# A nanobody against spermidine N(1)-acetyltransferase

The target is a bacterial spermidine N(1)-acetyltransferase, an enzyme that acetylates polyamines. The site covers parts of its helices and the neighboring loops and strands, mixing nonpolar side chains with charges and exposed backbone.

Target sequence: MKKVLETDRLLLRELTVEDADNFYKLNENPNVIRYTGDSPFEDIQEAYTFLQNYKDYEVNGYGRWAVIDRSSHEFLGWCGLKYDRSKDETDIGFRFFEEHWNNGLATESAAACLKYGFEKLNLKKIIGRAMSDNIASIMVLQKLGLTFDKEFDFDGHKGFIYTIQKNR

Starting nanobody: QVQLQESGGGLVEAGGSLRLSCLGSGLTSSILVMGWFRQAPGKEREFVASINPVIDQTNYADSVKGRFTISRDNAKNTVYLQMSSLKPEDTAVYYCAGLLASDEVVWGQGTQVTVSS

Predicted complex (target, then binder):
Amino acid sequence: MKKVLETDRLLLRELTVEDADNFYKLNENPNVIRYTGDSPFEDIQEAYTFLQNYKDYEVNGYGRWAVIDRSSHEFLGWCGLKYDRSKDETDIGFRFFEEHWNNGLATESAAACLKYGFEKLNLKKIIGRAMSDNIASIMVLQKLGLTFDKEFDFDGHKGFIYTIQKNR
Amino acid sequence: QVQLQESGGGLVEAGGSLRLSCLGSGLTSSILVMGWFRQAPGKEREFVASINPVIDQTNYADSVKGRFTISRDNAKNTVYLQMSSLKPEDTAVYYCAGLLASDEVVWGQGTQVTVSS
Repeated sequence: MKKVLETDRLLLRELTVEDADNFYKLNENPNVIRYTGDSPFEDIQEAYTFLQNYKDYEVNGYGRWAVIDRSSHEFLGWCGLKYDRSKDETDIGFRFFEEHWNNGLATESAAACLKYGFEKLNLKKIIGRAMSDNIASIMVLQKLGLTFDKEFDFDGHKGFIYTIQKNR
Repeated sequence: QVQLQESGGGLVEAGGSLRLSCLGSGLTSSILVMGWFRQAPGKEREFVASINPVIDQTNYADSVKGRFTISRDNAKNTVYLQMSSLKPEDTAVYYCAGLLASDEVVWGQGTQVTVSS
């Protein structure tokens, strides 16, 4: 287990292949993936292979992190930062089991990831992407202080990019 | 426990103006971002404008930028959408939404805006 950060309720750590069952189940729910552009994994082995091949931590020094309840040790979802080398951009993203929605976990985890990105990783700008009809994600990004930047094509759907800069 | 109520919709000629109001009641201190969304017949609900009063930040969809202004009166627990230079494509049901500390979105009932050519 490689710990990245903690919040009041949460531990964020690197994903490992031991998370394959949870990662498969998280992405199996059509409501969870509705606005992501992703397909569900075919089976747990495909999720395992995805995690086995996840090299962002080694290559970039950061990535998407498992979000763990500090008291129950339950896997709640993931939140973190993803570098896109082709655009030289880092985004914030999150995904939680549906039964854990509406508990402030997206805000709590993403705020901590933004602070970590600016303070520990010395990033200058972080973006958020959302499909234009993903109202909950859009409003969470606005709550975190990201501002509207532009429209873009989100896998054939209208999408928005929001941005936040490191404070001077 | 948190309730939102829109008002101010109606019929207006193209080029005209309307002011929508969204009154919050109940535990309104839990609302951290307020926004306006709209839904035209046969279309999905879309973002129009939002205000985050903690950081004094507003956001607008490109389609309304420069024509619509969102504002807030904290003493009245009310958010306004001042709409000007209205176009027939602005015809929709306008919904007020609030994002709670829990990241739950609460919705009003909607108010119809119809812009005639």

All structures and outcomes here are computed, and none has been checked by experiment. Residues are numbered sequentially along each chain, without an antibody numbering scheme. Each mutant is compared with the parent sequence, meaning the best design so far.

## CDR1 and CDR2

What happens when the binder takes T28→I in CDR1 and I55→L in CDR2? The result is a predicted gain, and this mutant becomes the parent sequence. Position 28 has no lasting contact with the target as either residue. I55 rests against target G145, whereas L55 only grazes target K143, L144 and G145. These contacts do not explain the gain, and neither replacement can be credited alone.

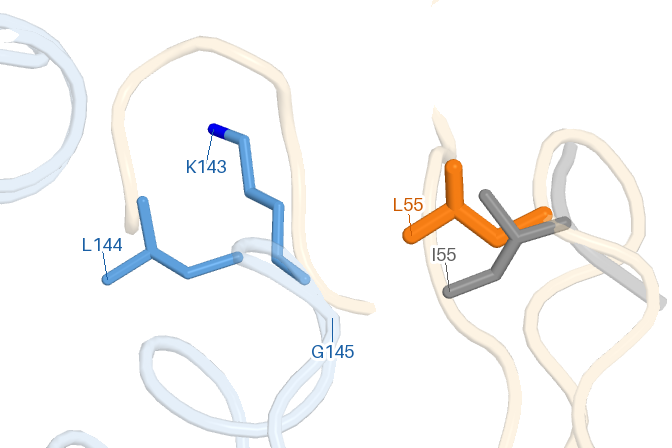
I55→L near target K143, L144 and G145, with the old side chain in gray, the new one in orange and target residues in blue. Each close-up shows one of several predicted models, with close polar atoms joined by dashes; only those that persist from model to model count as bonds in the text.

How does V33→P in CDR1 fare? Predicted binding is weaker, so valine stays. V33 lies against target M139, Q142 and K143, but proline reaches only K143. Binder L32 also loses its contact with that lysine, and binder L100 and A101 lose their backbone hydrogen bonds to it. Proline's rigid ring may disturb how CDR1 and CDR3 gather around the lysine.

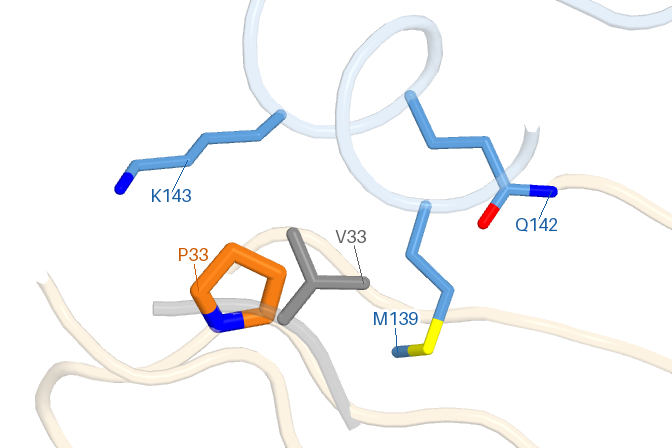
V33→P beside target M139, Q142 and K143.

## CDR3 and the target's helices

What does V105→P do in CDR3? It brings a large predicted loss and is dropped. V105 sits against target A136 and M139, a nonpolar patch suited to its branched side chain. Proline leaves that patch and merely brushes target N102, while binder V33 loses contact with M139. Poorer coverage of the patch probably contributes.

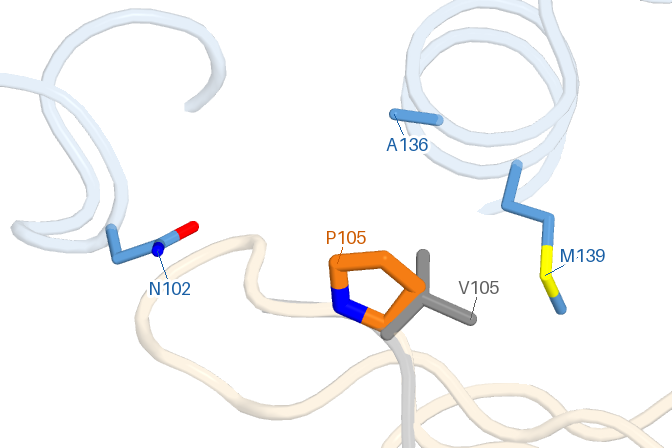
V105→P with target N102, A136 and M139.

Is E104→N in CDR3 favored or disfavored? The calculation disfavors it, and glutamate stays. Both side chains lie against target N102, and the mutant even adds a contact between binder N59 and target T147. The replacement shortens the side chain and removes a negative charge, but the contacts offer no clear reason for the loss.

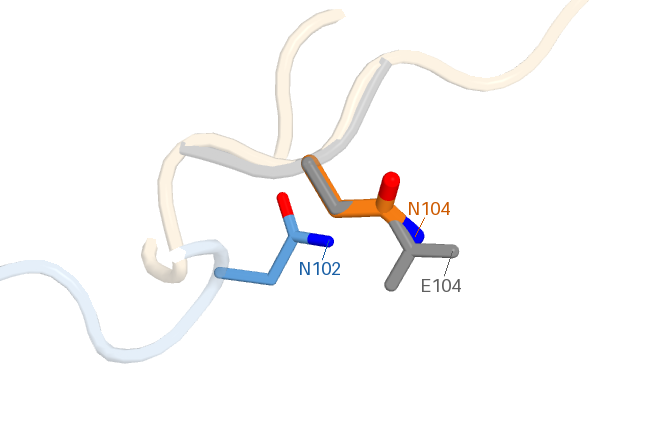
E104→N next to target N102.

What follows from D103→A in CDR3? By the model, this mutant is far less likely to bind, and it is set aside. D103 forms a salt bridge with target K143, hydrogen-bonds to the side chain and backbone of target T107, and nestles against target G104 and V140. Alanine's methyl group can make none of those polar interactions, and the nanobody can no longer be placed reliably. The aspartate appears to act as an anchor.

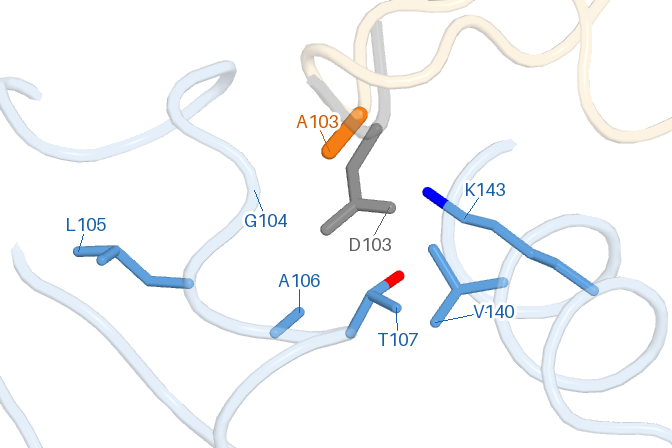
D103→A laid onto the parent's pose, among target G104, T107, V140 and K143.

How do V33→S in CDR1 and L100→F in CDR3 perform together? Predicted binding is much weaker, and neither is kept. In the parent sequence, V33 touches target M139, Q142 and K143, and the backbone of L100 hydrogen-bonds to that lysine. The mutant settles into no convincing position. Small, polar serine may cover the methionine poorly, although the pair cannot separate this from the effect of phenylalanine.

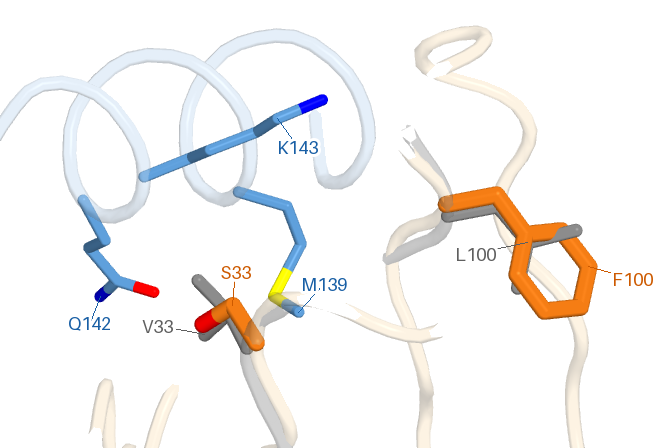
V33→S and L100→F with target M139, Q142 and K143.

What if L100→F comes with G98→M, also in CDR3? The calculation strongly disfavors the pair, so the parent sequence stands. Position 98 only skims target M139 as either residue, and F100 retains the backbone hydrogen bond to target K143. The contacts therefore leave the loss unexplained. Added bulk, or the loss of glycine's flexibility, might strain the loop.

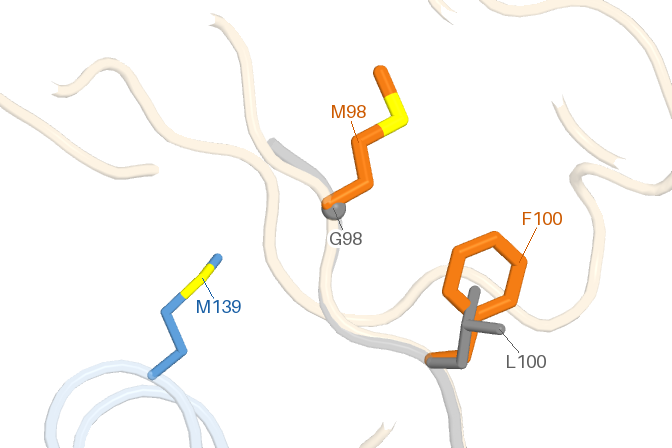
G98→M and L100→F with target M139.

## The target's loops and adjoining strand

Does L55→M in CDR2 make a difference? Predicted binding is essentially unchanged, and leucine is retained. Methionine rests on target G145, replacing leucine's faint contacts with target K143, L144 and G145. This peripheral position seems to accept either nonpolar side chain.

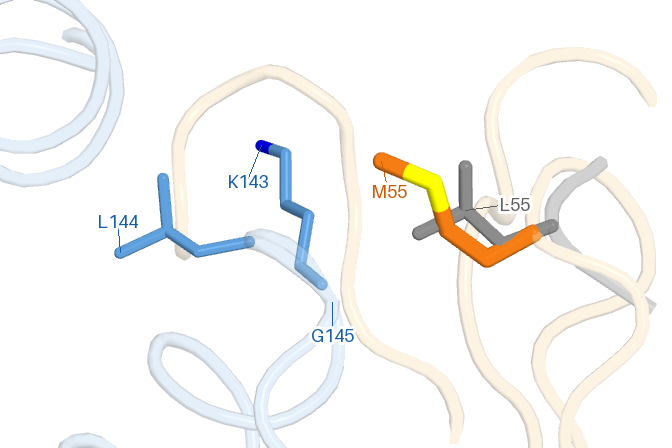
L55→M near target K143, L144 and G145.

What comes of N59→L in CDR2 together with D103→W in CDR3? A large predicted loss follows, and both are discarded. N59 hydrogen-bonds to the backbone of target F148, which a leucine side chain cannot do. Tryptophan puts a bulky, neutral ring where D103 engages target T107 and K143. No dependable arrangement of the complex emerges. Losing the aspartate may be enough, as the alanine mutant suggests, but the share due to L59 is unknown.

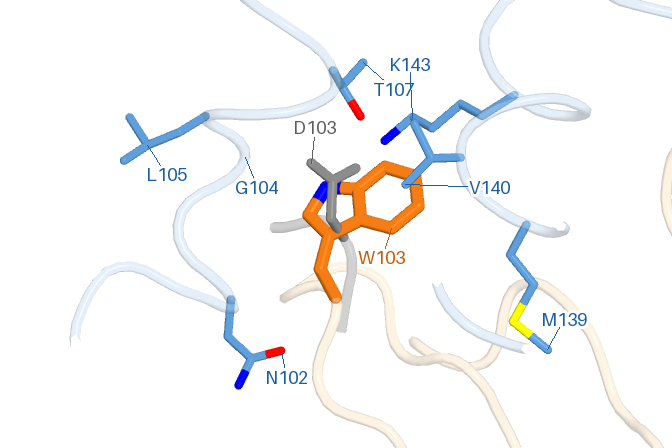
D103→W amid target G104, T107, M139, V140 and K143.

How does the binder respond to L32→Y in CDR1 and S102→N in CDR3? Predicted binding is stronger, and both enter the parent sequence. Y32 leans on target K143 as leucine does. Binder N102 keeps serine's backbone-to-backbone hydrogen bonds with target N103 and G104 and its contact with target N102. It adds a hydrogen bond to the backbone of target N102 and contact with target N103, while binder N59 gains contact with target T147. The amide plausibly suits this polar loop, though either replacement could supply the gain.

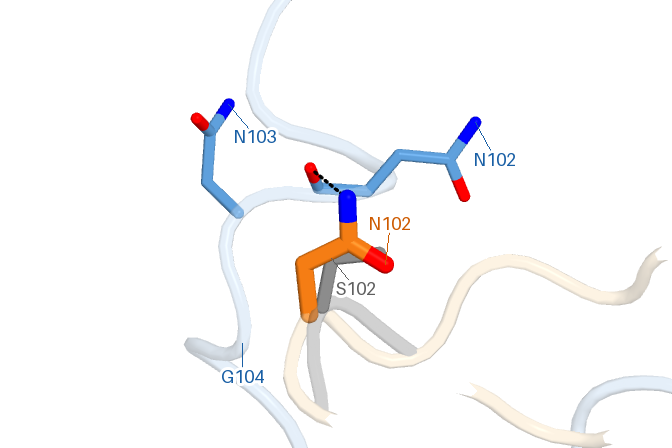
Binder S102→N beside target N102, N103 and G104.

What is the effect of S50→Y in CDR2 with N102→Q in CDR3? The pair is strongly disfavored by the calculation and goes no further. Y50 trades serine's hydrogen bond to target Q142 for packing against it and a hydrogen bond to the backbone of target L146. Binder Q102 loses the hydrogen bond to the backbone of target N102 but keeps the other loop contacts. Binder Q57 and N59 both lose touch with target T147, and N59 loses its hydrogen bond to target F148. Tyrosine may push CDR2 off this strand, and glutamine may be too long for the loop.

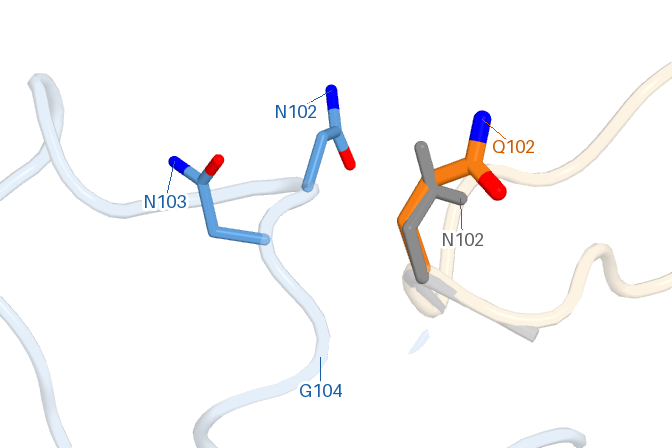
Binder N102→Q beside target N102, N103 and G104.

Where do N52→E in CDR2 and N102→Y in CDR3 lead? The model makes this mutant much less likely to bind, so both asparagines stay. Binder N52 hydrogen-bonds to the backbone of target Q142 and K143, and binder N102 to the backbone of the target's N102–G104 loop. With both replaced, the nanobody's placement is uncertain. Glutamate cannot donate hydrogen bonds as an amide does, and tyrosine may crowd the loop, so either could be responsible.

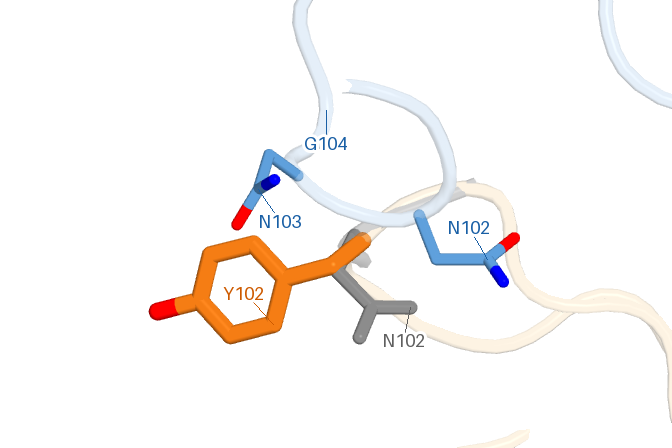
Binder N102→Y with target N102, N103 and G104.

## CDR2 and CDR3 around the helical face

What does L100→F in CDR3 do alone? It gives a predicted loss, and leucine remains. The backbone hydrogen bond to target K143 survives, so the cause is not evident at the interface. The ring may fit less well within the binder. This loss is milder than those with V33→S or G98→M, hinting that those replacements carry their own costs, although the parent sequence has since changed.

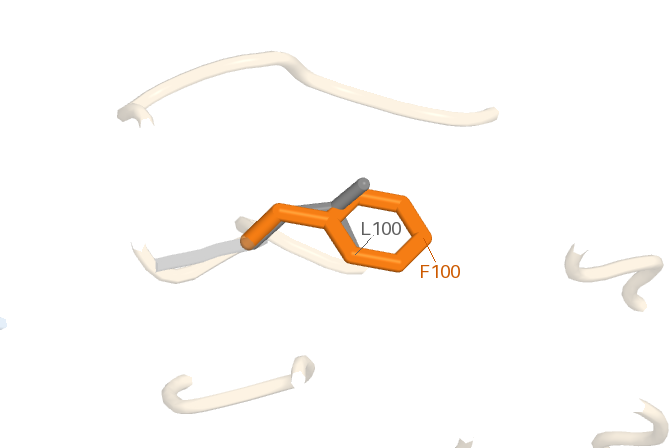
L100→F, with no target residue close enough to be drawn.

How do Q57→N in CDR2 and V105→I in CDR3 compare with the parent sequence? The calculation finds little difference, and neither is adopted. The shorter N57 touches target T147 but gives up glutamine's packing and hydrogen bond at the backbone of target G145, and binder N59 loses contact with T147. I105 keeps target A136 and M139 and also reaches target I135, as does binder R45. Extra nonpolar contact may offset the CDR2 losses, or both replacements may be nearly neutral.

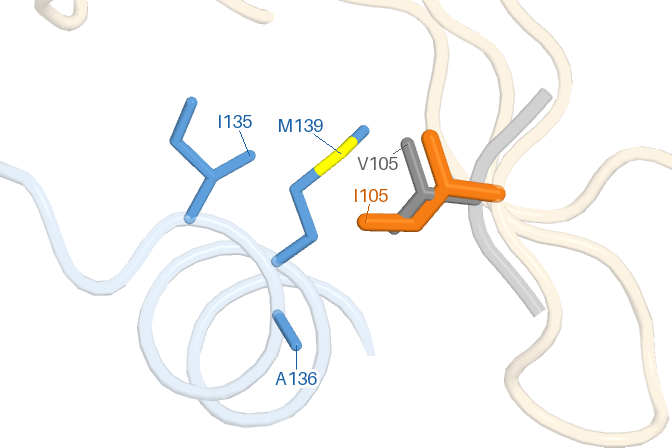
V105→I against target I135, A136 and M139.

What happens with P53→L in CDR2? The calculation favors it, and it is carried forward. Neither residue makes a persistent contact with the target, and binder Q57 loses its contact with target T147, so the contacts do not account for the gain. Removing proline's backbone constraint may let CDR2 settle more comfortably.

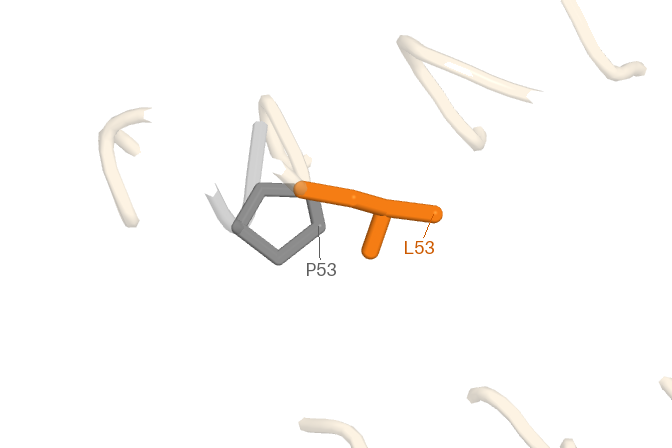
P53→L, with no target residue near enough to appear.

## The whole interface

The best design carries T28→I, L32→Y, P53→L, I55→L and S102→N. Its interface is modelled with confidence, and its predicted binding is much stronger than that of the starting nanobody.

Final sequence: QVQLQESGGGLVEAGGSLRLSCLGSGLISSIYVMGWFRQAPGKEREFVASINLVLDQTNYADSVKGRFTISRDNAKNTVYLQMSSLKPEDTAVYYCAGLLANDEVVWGQGTQVTVSS

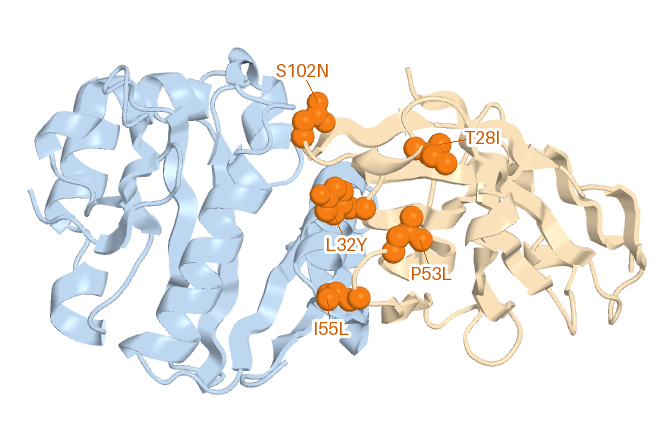
The final complex, with the target in pale blue, the binder in pale orange and side chains that differ from the start as orange spheres.

The predictions favor a binder that surrounds target K143. Binder D103 supplies the opposite charge while hydrogen-bonding to target T107, the backbone of binder L100 and A101 accepts hydrogen bonds from the lysine, and binder Y32, V33 and L99 lie against it. They also favor nonpolar cover for target I135, A136 and M139, provided by binder V33, F37, A97, L99, W107 and a branched residue at 105, either valine or apparently isoleucine.

Toward the edges, the favored designs use compact polar side chains: binder S50 for target Q142, and asparagines at binder positions 52, 59 and 102 for exposed target backbone. Leucine is preferred to proline at binder position 53 despite making no steady contact. On the binder, the predictions argue against removing the acids at 103 and 104, placing proline at 33 or 105, and using phenylalanine at 100. Larger residues at 50, 52, 98 and 102 also look risky, though that evidence comes only from paired replacements.